The binder covers a patch of FAM96A, an MIP18 family protein from Anthoathecata, where a helix displays a tryptophan among acidic side chains and the neighbouring loops offer hydrophobic ones. It is a 93-residue minibinder that meets this surface mainly with its first two helices.

Target sequence: MSKIINPDCFDLVWEVYDIIRTIKDPERVETLEELHIVSKDLVQVNHYFDQSISIKVQFVPTVPHCSLASLIGLCIYVKLQENLLCNFKLDINIKENTHYKADAINKQMNDKERVAAALENPDVMKIVKQCI

Starting binder: YKKYSKFDEKILKKIRRKLKRLKQDKESKEYQRFLPRRIIKFFRIIFQNNGGDDYLIFLLRKAREILRKMAKNNSPEDKKELIKIFEEILRRL

In silico complex, binder last:
Amino acid sequence: MSKIINPDCFDLVWEVYDIIRTIKDPERVETLEELHIVSKDLVQVNHYFDQSISIKVQFVPTVPHCSLASLIGLCIYVKLQENLLCNFKLDINIKENTHYKADAINKQMNDKERVAAALENPDVMKIVKQCI
Amino acid sequence: YKKYSKFDEKILKKIRRKLKRLKQDKESKEYQRFLPRRIIKFFRIIFQNNGGDDYLIFLLRKAREILRKMAKNNSPEDKKELIKIFEEILRRL
């Protein structure tokens, strides 16, 4: 049970959110925070006794049929990997009942082989680098 | 002049951005408490990587004491002093 709230976990929640809040939407001029796609309450950090860290980020696409939801997830992944100083396990999910294909997209975003393939695609990464 | 590694330059950039936000006073109480705690941790990393002299260590200790005082009694004067200390550390680095 990871319910013991450690001050470092509280600061890490804020650090995670501080990193992702300024990500730009791939189709809009606004940031994820400005569009209410992310919020501090949708970030969870668990700090286990073996010093491992688990980070869970939920987001809400602007529309339930957003075709770029997985790209938003990839932007969050890349920016956190580039900007957090600690080792962590990352789970990124569309919030329940906010997208019609949430379960399928969530499976894709947490599939290490598909994420690795996306990271090797220069066209995808060009868009990601513009957003982060 | 002093040359920092890419890793340390990234940390200094984070400090400057967080200090700018702390000066703007636009965010929630919780965020405003987070910012100086994080700045202090980042300065400790810089000192560990590059050496901090006795005065820099003293300034950082003083910053921690002010932050503890602010947790009990959120004084605008203490925040102003804390910002001055952070600016002095950056100036000497």

At the outset, the binder's aromatic residues surround the target's Trp14, its lysines and arginines pair with the target's Asp8, Asp11, Glu15 and Asp18, and a hydrophobic cluster touches the target's Leu85. Every structure and binding change here is computed by a prediction model, and none is measured. Each candidate adds mutations to the running best and is compared with it.

The first candidate has asparagine in place of Lys10 and glutamine in place of Ile11, and is predicted to bind more weakly. In the binder's first helix, the lysine hydrogen-bonded to the backbone of target Glu82 and the isoleucine rested against target Leu85. The model can no longer place the binder reliably, perhaps through lost reach, lost hydrophobic contact or both.

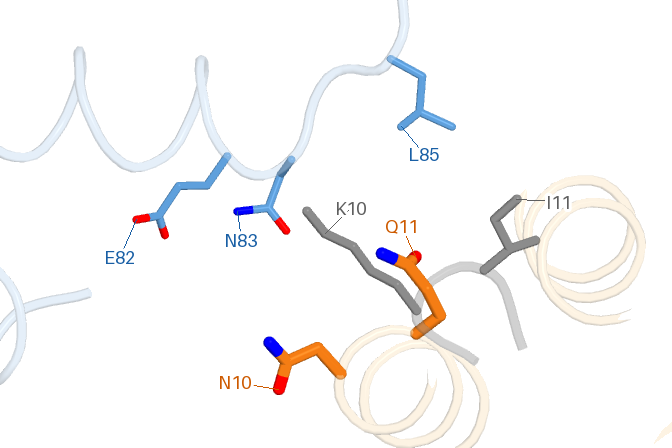
Asparagine in place of Lys10 and glutamine in place of Ile11 near target Glu82, Asn83 and Leu85, with old side chains gray, new ones orange and target residues blue. The close-ups each come from a single predicted structure, whose polar contacts are dashed; some don't hold up in repeat predictions, and the text doesn't count them.

Aspartate in place of Phe7, with asparagine in place of Arg21, is expected to hurt. The phenylalanine lay against target Leu85, an awkward neighbour for a charge. The arginine formed a salt bridge with target Asp18, although it also sat near the target's own Arg21. The resulting pose is uncertain, and neither mutation can be singled out.

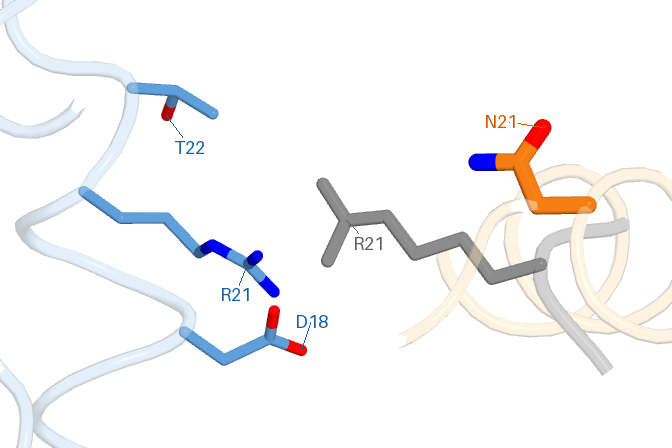
Asparagine in place of Arg21, overlaid on the earlier pose, near target Asp18, Arg21 and Thr22.

With serine in place of Glu30, the modelled interaction gets weaker. This glutamate in the binder's second helix leaned against target Phe10 and Trp14, and without it no dependable pose emerges. Serine is probably too short to cover those rings.

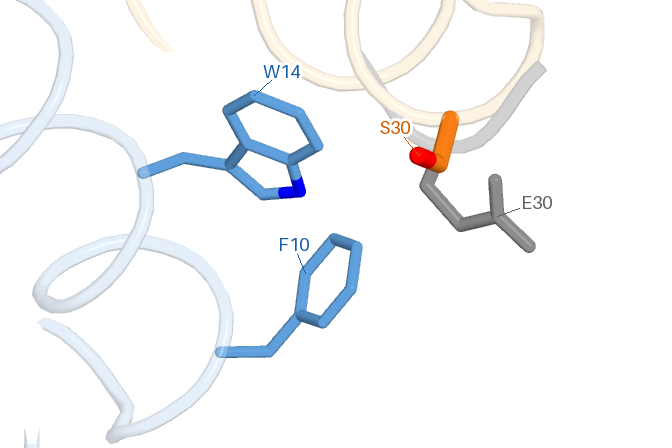
Serine in place of Glu30 beside target Phe10 and Trp14.

Alanine in place of Gly52 and glutamate in place of Arg61 are together expected to enhance affinity. Neither position, in a binder loop and the third helix respectively, touches the target consistently before or after, so contacts do not explain the gain. Both mutations enter the running best.

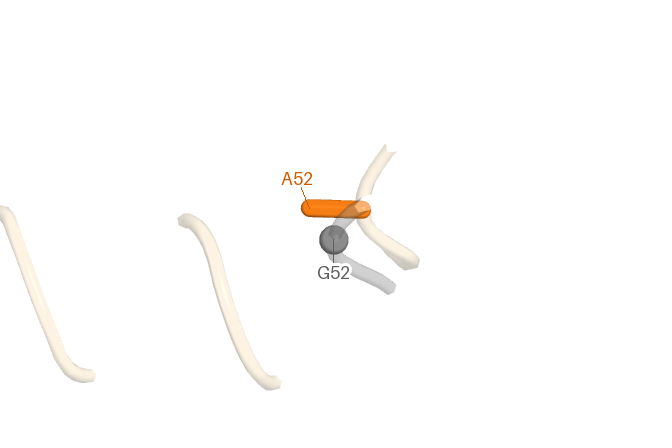
Alanine in place of Gly52, with no target residue close enough to draw.

Next comes alanine in place of Arg38, which is predicted to bind much more weakly. From the second helix, the arginine lay along target Glu15 and formed a salt bridge with it. Alanine has neither the length nor the charge for that, and the binder's placement becomes uncertain, suggesting that this version of the interface leans on the pairing.

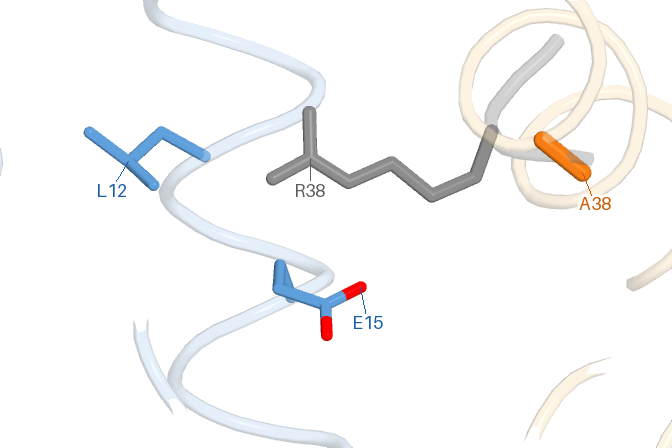
Alanine in place of Arg38, overlaid on the earlier pose, near target Leu12 and Glu15.

Combining alanine in place of Arg38 with histidine in place of Lys41 and tyrosine in place of Phe42 is also expected to hurt badly. Besides the arginine's salt bridge, the running best had Lys41 grazing target Asp8 and Phe42 against target Leu85. Again the model finds no convincing arrangement. The alanine alone caused a large drop, so we learn little about its companions.

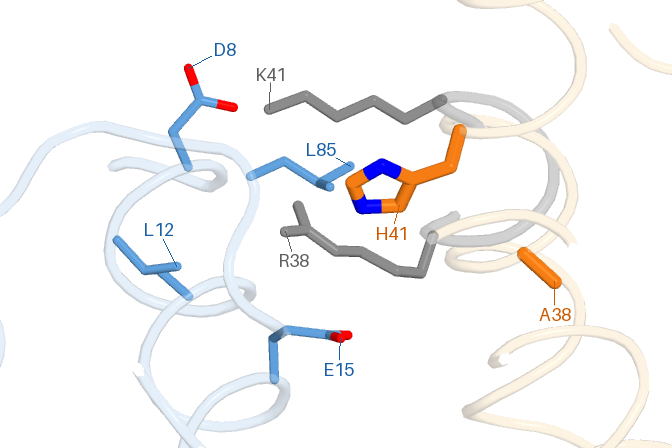
Histidine in place of Lys41 and alanine in place of Arg38, overlaid on the earlier pose, near target Asp8, Leu12, Glu15 and Leu85.

Aspartate in place of Glu30, with tryptophan in place of Tyr31, is expected to reduce affinity sharply. In the running best, Glu30 touches target Phe10, hydrogen-bonds to target Trp14 and pairs with target Lys40. Tyr31 lies against Trp14 and hydrogen-bonds to target Asp18. The new pose is unreliable, plausibly because aspartate has less reach or because tryptophan is bulkier and lacks the hydroxyl.

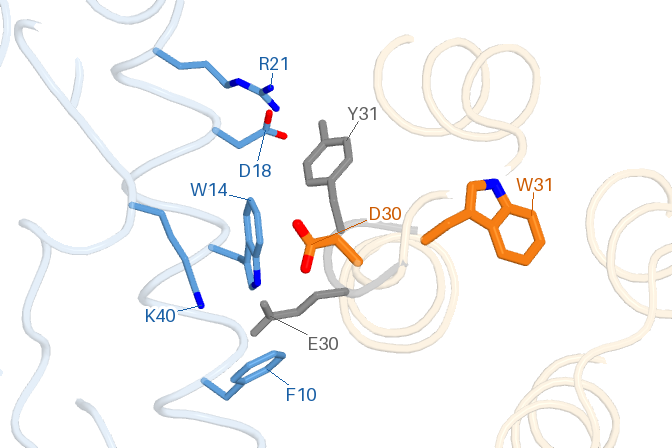
Aspartate in place of Glu30 and tryptophan in place of Tyr31, overlaid on the earlier pose, near target Phe10, Trp14, Asp18, Arg21 and Lys40.

With isoleucine in place of Lys14, alanine in place of Arg38 and alanine in place of Arg44, the modelled interaction gets much stronger. Binder position 14 trades a hydrogen bond to the backbone of target Asn83 for hydrophobic contact with target Leu85. Ala38 only brushes target Phe10 and Glu15, and position 44 has no lasting contact either way. Elsewhere, binder Phe7 gains target Lys3, and binder Phe34 exchanges target Asp11 for Asp18.

All three mutations carry forward. Ile14 is a tempting explanation, though it is never tested alone. Since Ala38 was costly by itself, the value of the old salt bridge appears to depend on its surroundings.

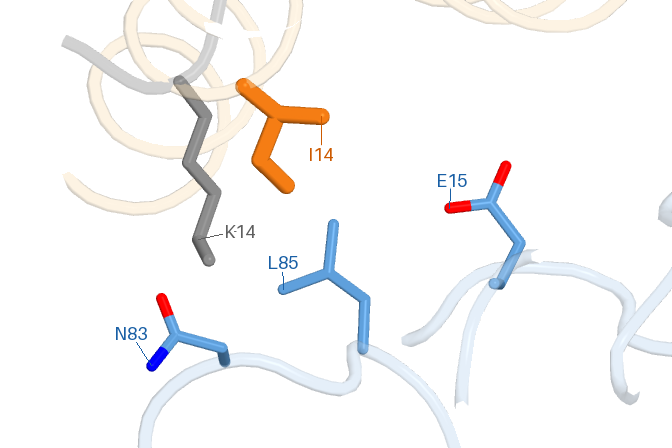
Isoleucine in place of Lys14 near target Glu15, Asn83 and Leu85.

Histidine in place of Lys41, now on its own, is predicted to bind more weakly. In the new running best, this lysine lies against target Cys9 and Phe10 and hydrogen-bonds to the Cys9 backbone. Histidine keeps only Phe10, and the binder shifts, bringing its Ala44 against target Ile4 and Ile5. The shorter, stiffer side chain probably cannot make the same backbone bond.

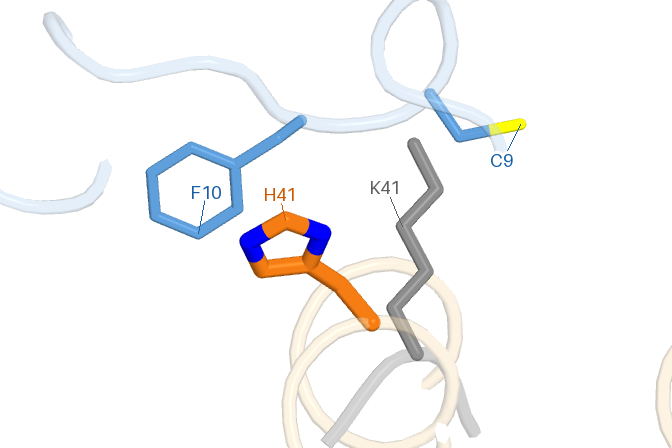
Histidine in place of Lys41 beside target Cys9 and Phe10.

Tyrosine in place of Phe7, glutamate in place of Arg17 and histidine in place of Lys41 make the modelled interaction much weaker. Phe7 nestled among target Lys3, Ile4, Ile5 and Leu85, whereas tyrosine retains just Leu85. Position 17 loses its light touch on target Asp18, histidine again misses Cys9, and the pose moves. The drop exceeds that for histidine alone, so one or both of the other mutations likely add to it.

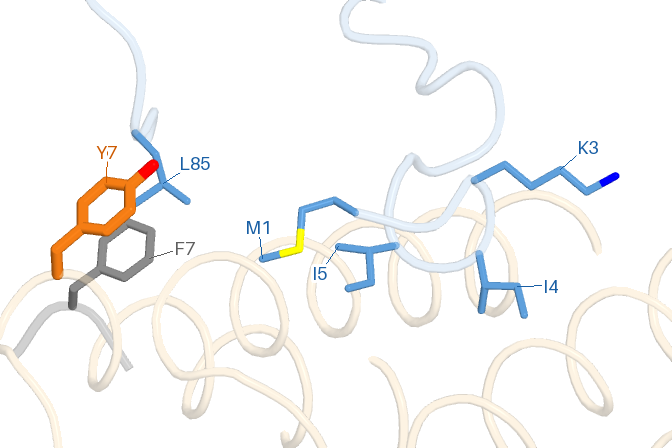
Tyrosine in place of Phe7 near target Met1, Lys3, Ile4, Ile5 and Leu85.

Leucine in place of each of Tyr31, Phe34 and Phe42 is expected to hurt greatly. These second-helix rings together covered target Phe10, Trp14, Glu15, Asp18 and Arg21, with Tyr31 hydrogen-bonding to the last two. The leucine version has no trustworthy pose. Hydrophobicity alone seems insufficient, although we cannot tell which ring matters most.

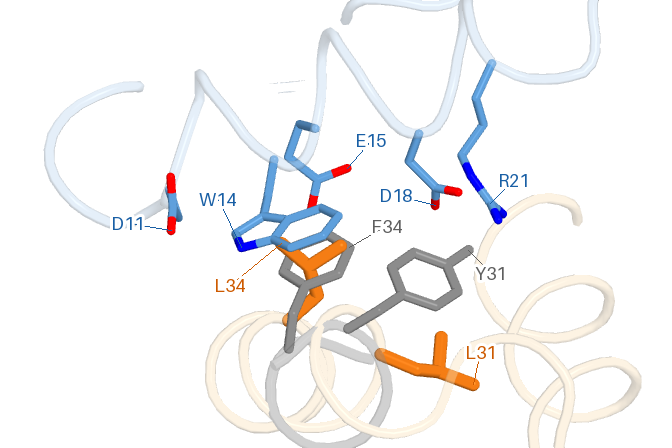
Leucine in place of Tyr31 and Phe34, overlaid on the earlier pose, near target Asp11, Trp14, Glu15, Asp18 and Arg21.

The candidate with leucine in place of Ile45 is predicted to bind more tightly. The second-helix isoleucine touched target Ile5 and Phe10, while leucine only skims Ile5, and binder Ile11 loses target Leu85. These thinner contacts do not account for the gain, though leucine does generally suit helices better. It joins the running best.

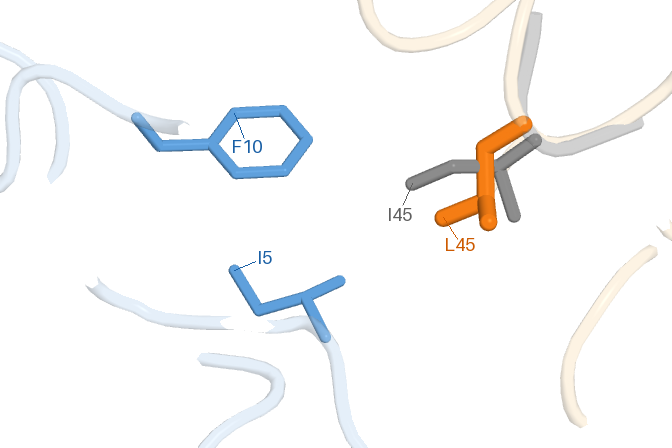
Leucine in place of Ile45 near target Ile5 and Phe10.

Threonine in place of Gln32 is expected to reduce affinity substantially. Neither side chain holds on to the target, yet binder Phe7 loses target Lys3 and Ile4, and binder Lys41 loses its bond to target Cys9. Binder Lys10 and Ile11 gain contacts around target Glu82, Asn83 and Leu85. Threonine branches close to the backbone and may unsettle the second helix.

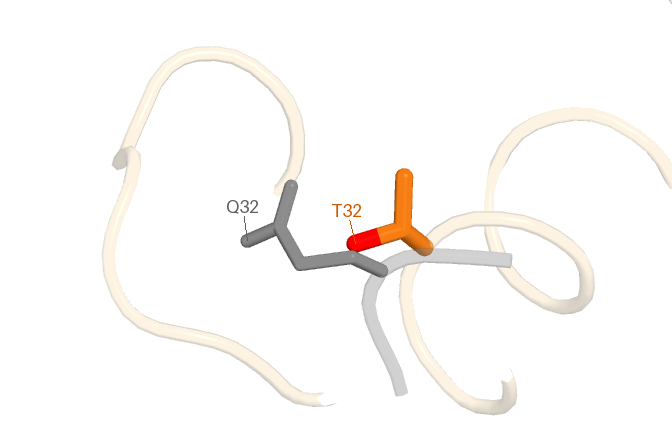
Threonine in place of Gln32, with no target residue close enough to draw.

With tyrosine in place of Phe42 as the only mutation, the modelled interaction gets far weaker. The phenylalanine sat against target Phe10 and Glu15. Tyrosine hydrogen-bonds to Glu15 and touches target Leu85, but leaves Phe10, while binder Lys41 loses its Cys9 bond and binder Phe7 loses target Lys3. The new hydrogen bond apparently does not repay that rearrangement.

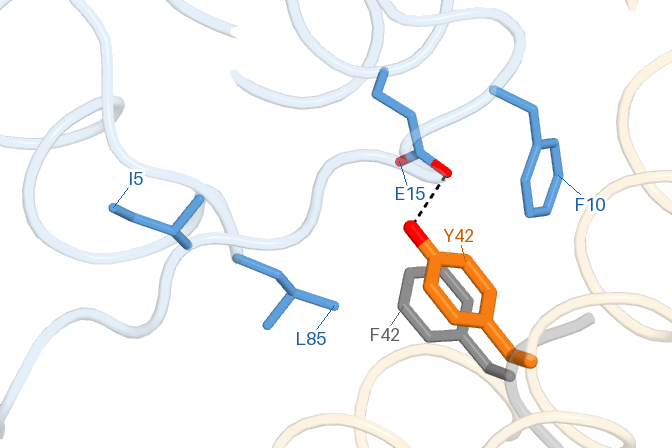
Tyrosine in place of Phe42 near target Ile5, Phe10, Glu15 and Leu85.

A candidate carrying glutamate in place of Lys18 and methionine in place of Leu35 is predicted to bind far more weakly. The first-helix lysine formed salt bridges with target Glu15 and Asp18, while the leucine just grazed Asp18. The model cannot settle on a pose. Repulsion between the new glutamate and those acids is the likelier cause, but the methionine may contribute.

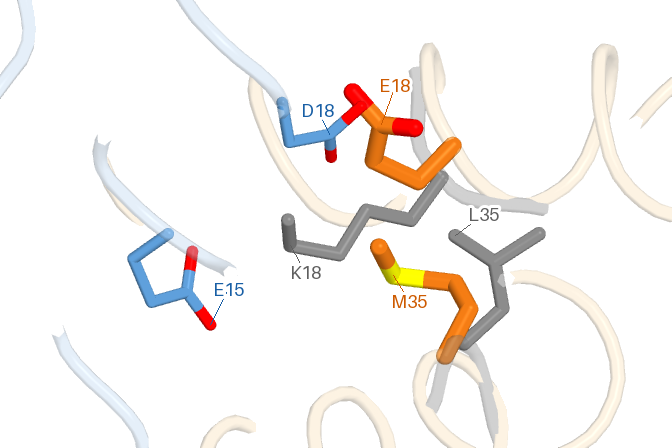
Glutamate in place of Lys18 and methionine in place of Leu35, overlaid on the earlier pose, near target Glu15 and Asp18.

Arginine in place of Lys69 leaves predicted affinity about the same. This third-helix position keeps its positive charge and makes no regular contact with the target in either form. The running best retains lysine.

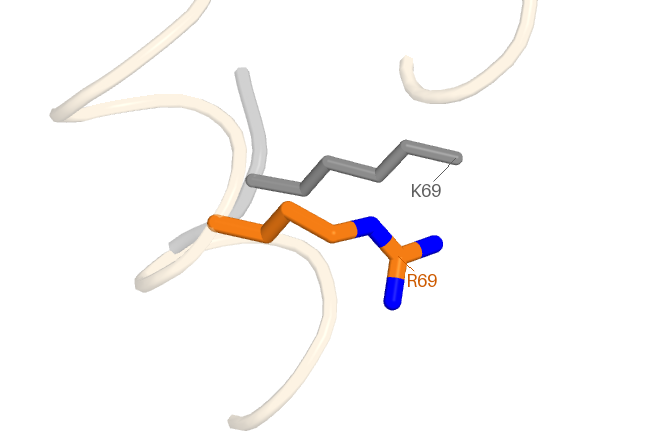
Arginine in place of Lys69, with no target residue close enough to draw.

Arginine in place of Lys13, serine in place of Arg21 and tyrosine in place of Phe42 are together expected to hurt considerably. Binder position 13 stays out of contact, and serine removes a positive charge from beside target Arg21. Tyr42 again trades target Phe10 for Leu85 and a hydrogen bond to Glu15, and binder Lys41 lets go of target Cys9. The tyrosine could explain the loss by itself.

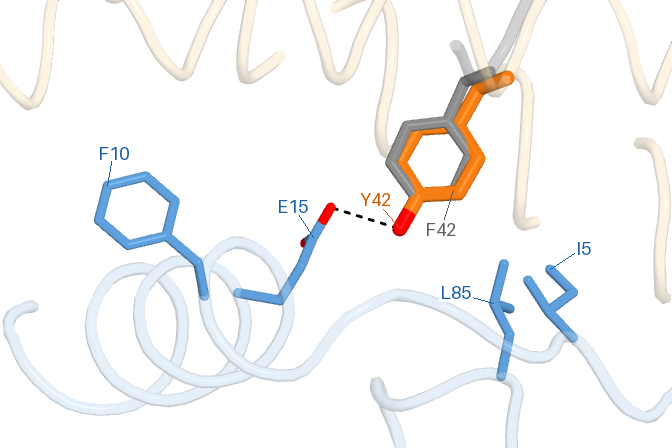
Tyrosine in place of Phe42 beside target Ile5, Phe10, Glu15 and Leu85.

With tyrosine in place of Phe7, arginine in place of Lys13 and leucine in place of Phe43, predicted binding is much weaker. Binder positions 13 and 43 have no stable target contact before or after. Tyr7 again keeps Leu85 but loses target Lys3, Ile4 and Ile5. Binder Glu30 loses its hydrogen bond to target Trp14, and binder Lys41 leaves target Cys9 and Phe10 for Asp11. The hydroxyl may fit poorly here, though it is never tested alone.

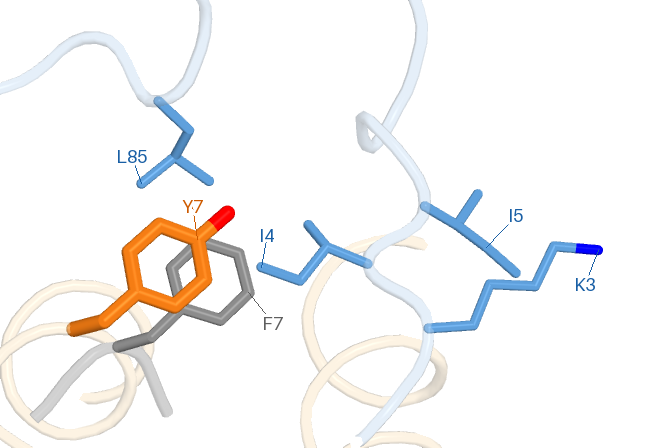
Tyrosine in place of Phe7 near target Lys3, Ile4, Ile5 and Leu85.

The best design overall therefore carries Ile14, Ala38, Ala44, Leu45, Ala52 and Glu61. Its interface is modelled with confidence, and it is predicted to bind much more tightly than the starting binder.

Final binder: YKKYSKFDEKILKIIRRKLKRLKQDKESKEYQRFLPRAIIKFFALIFQNNGADDYLIFLLEKAREILRKMAKNNSPEDKKELIKIFEEILRRL

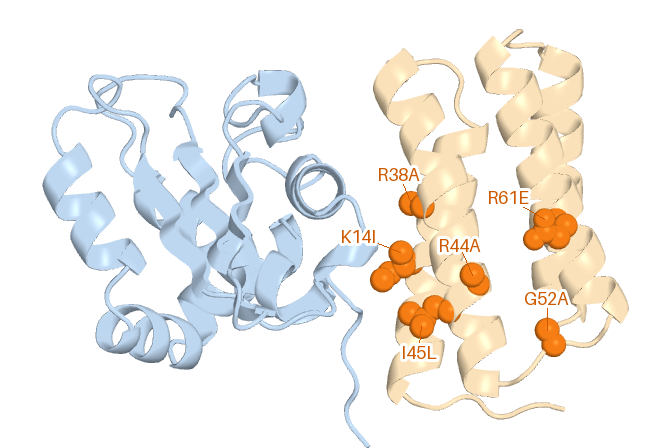
The final complex, with the target pale blue, the binder pale orange and side chains that differ from the start as orange spheres.

For this target, the predictions favor nonpolar side chains at binder positions 7 and 14, with phenylalanine reaching the target's Lys3, Ile4 and Ile5, and both it and isoleucine covering Leu85. Around the target's central helix they favor aromatic rings: Tyr31 and Phe34 against Trp14 and Asp18, and Phe42 against Glu15 and nearby Phe10. Long charged side chains complete the interface, with binder Lys18 pairing with target Glu15 and Asp18, Glu30 reaching target Trp14 and Lys40, and Lys41 bonding to the backbone of target Cys9.

The predictions argue most directly against serine at binder position 30, threonine at 32, histidine at 41 and tyrosine at 42. Combined mutations also cast doubt on polar groups at 7, an acid at 18 and swapping the aromatic trio for leucines. Removing Arg38 is favored only in company, here alongside Ile14 and Ala44.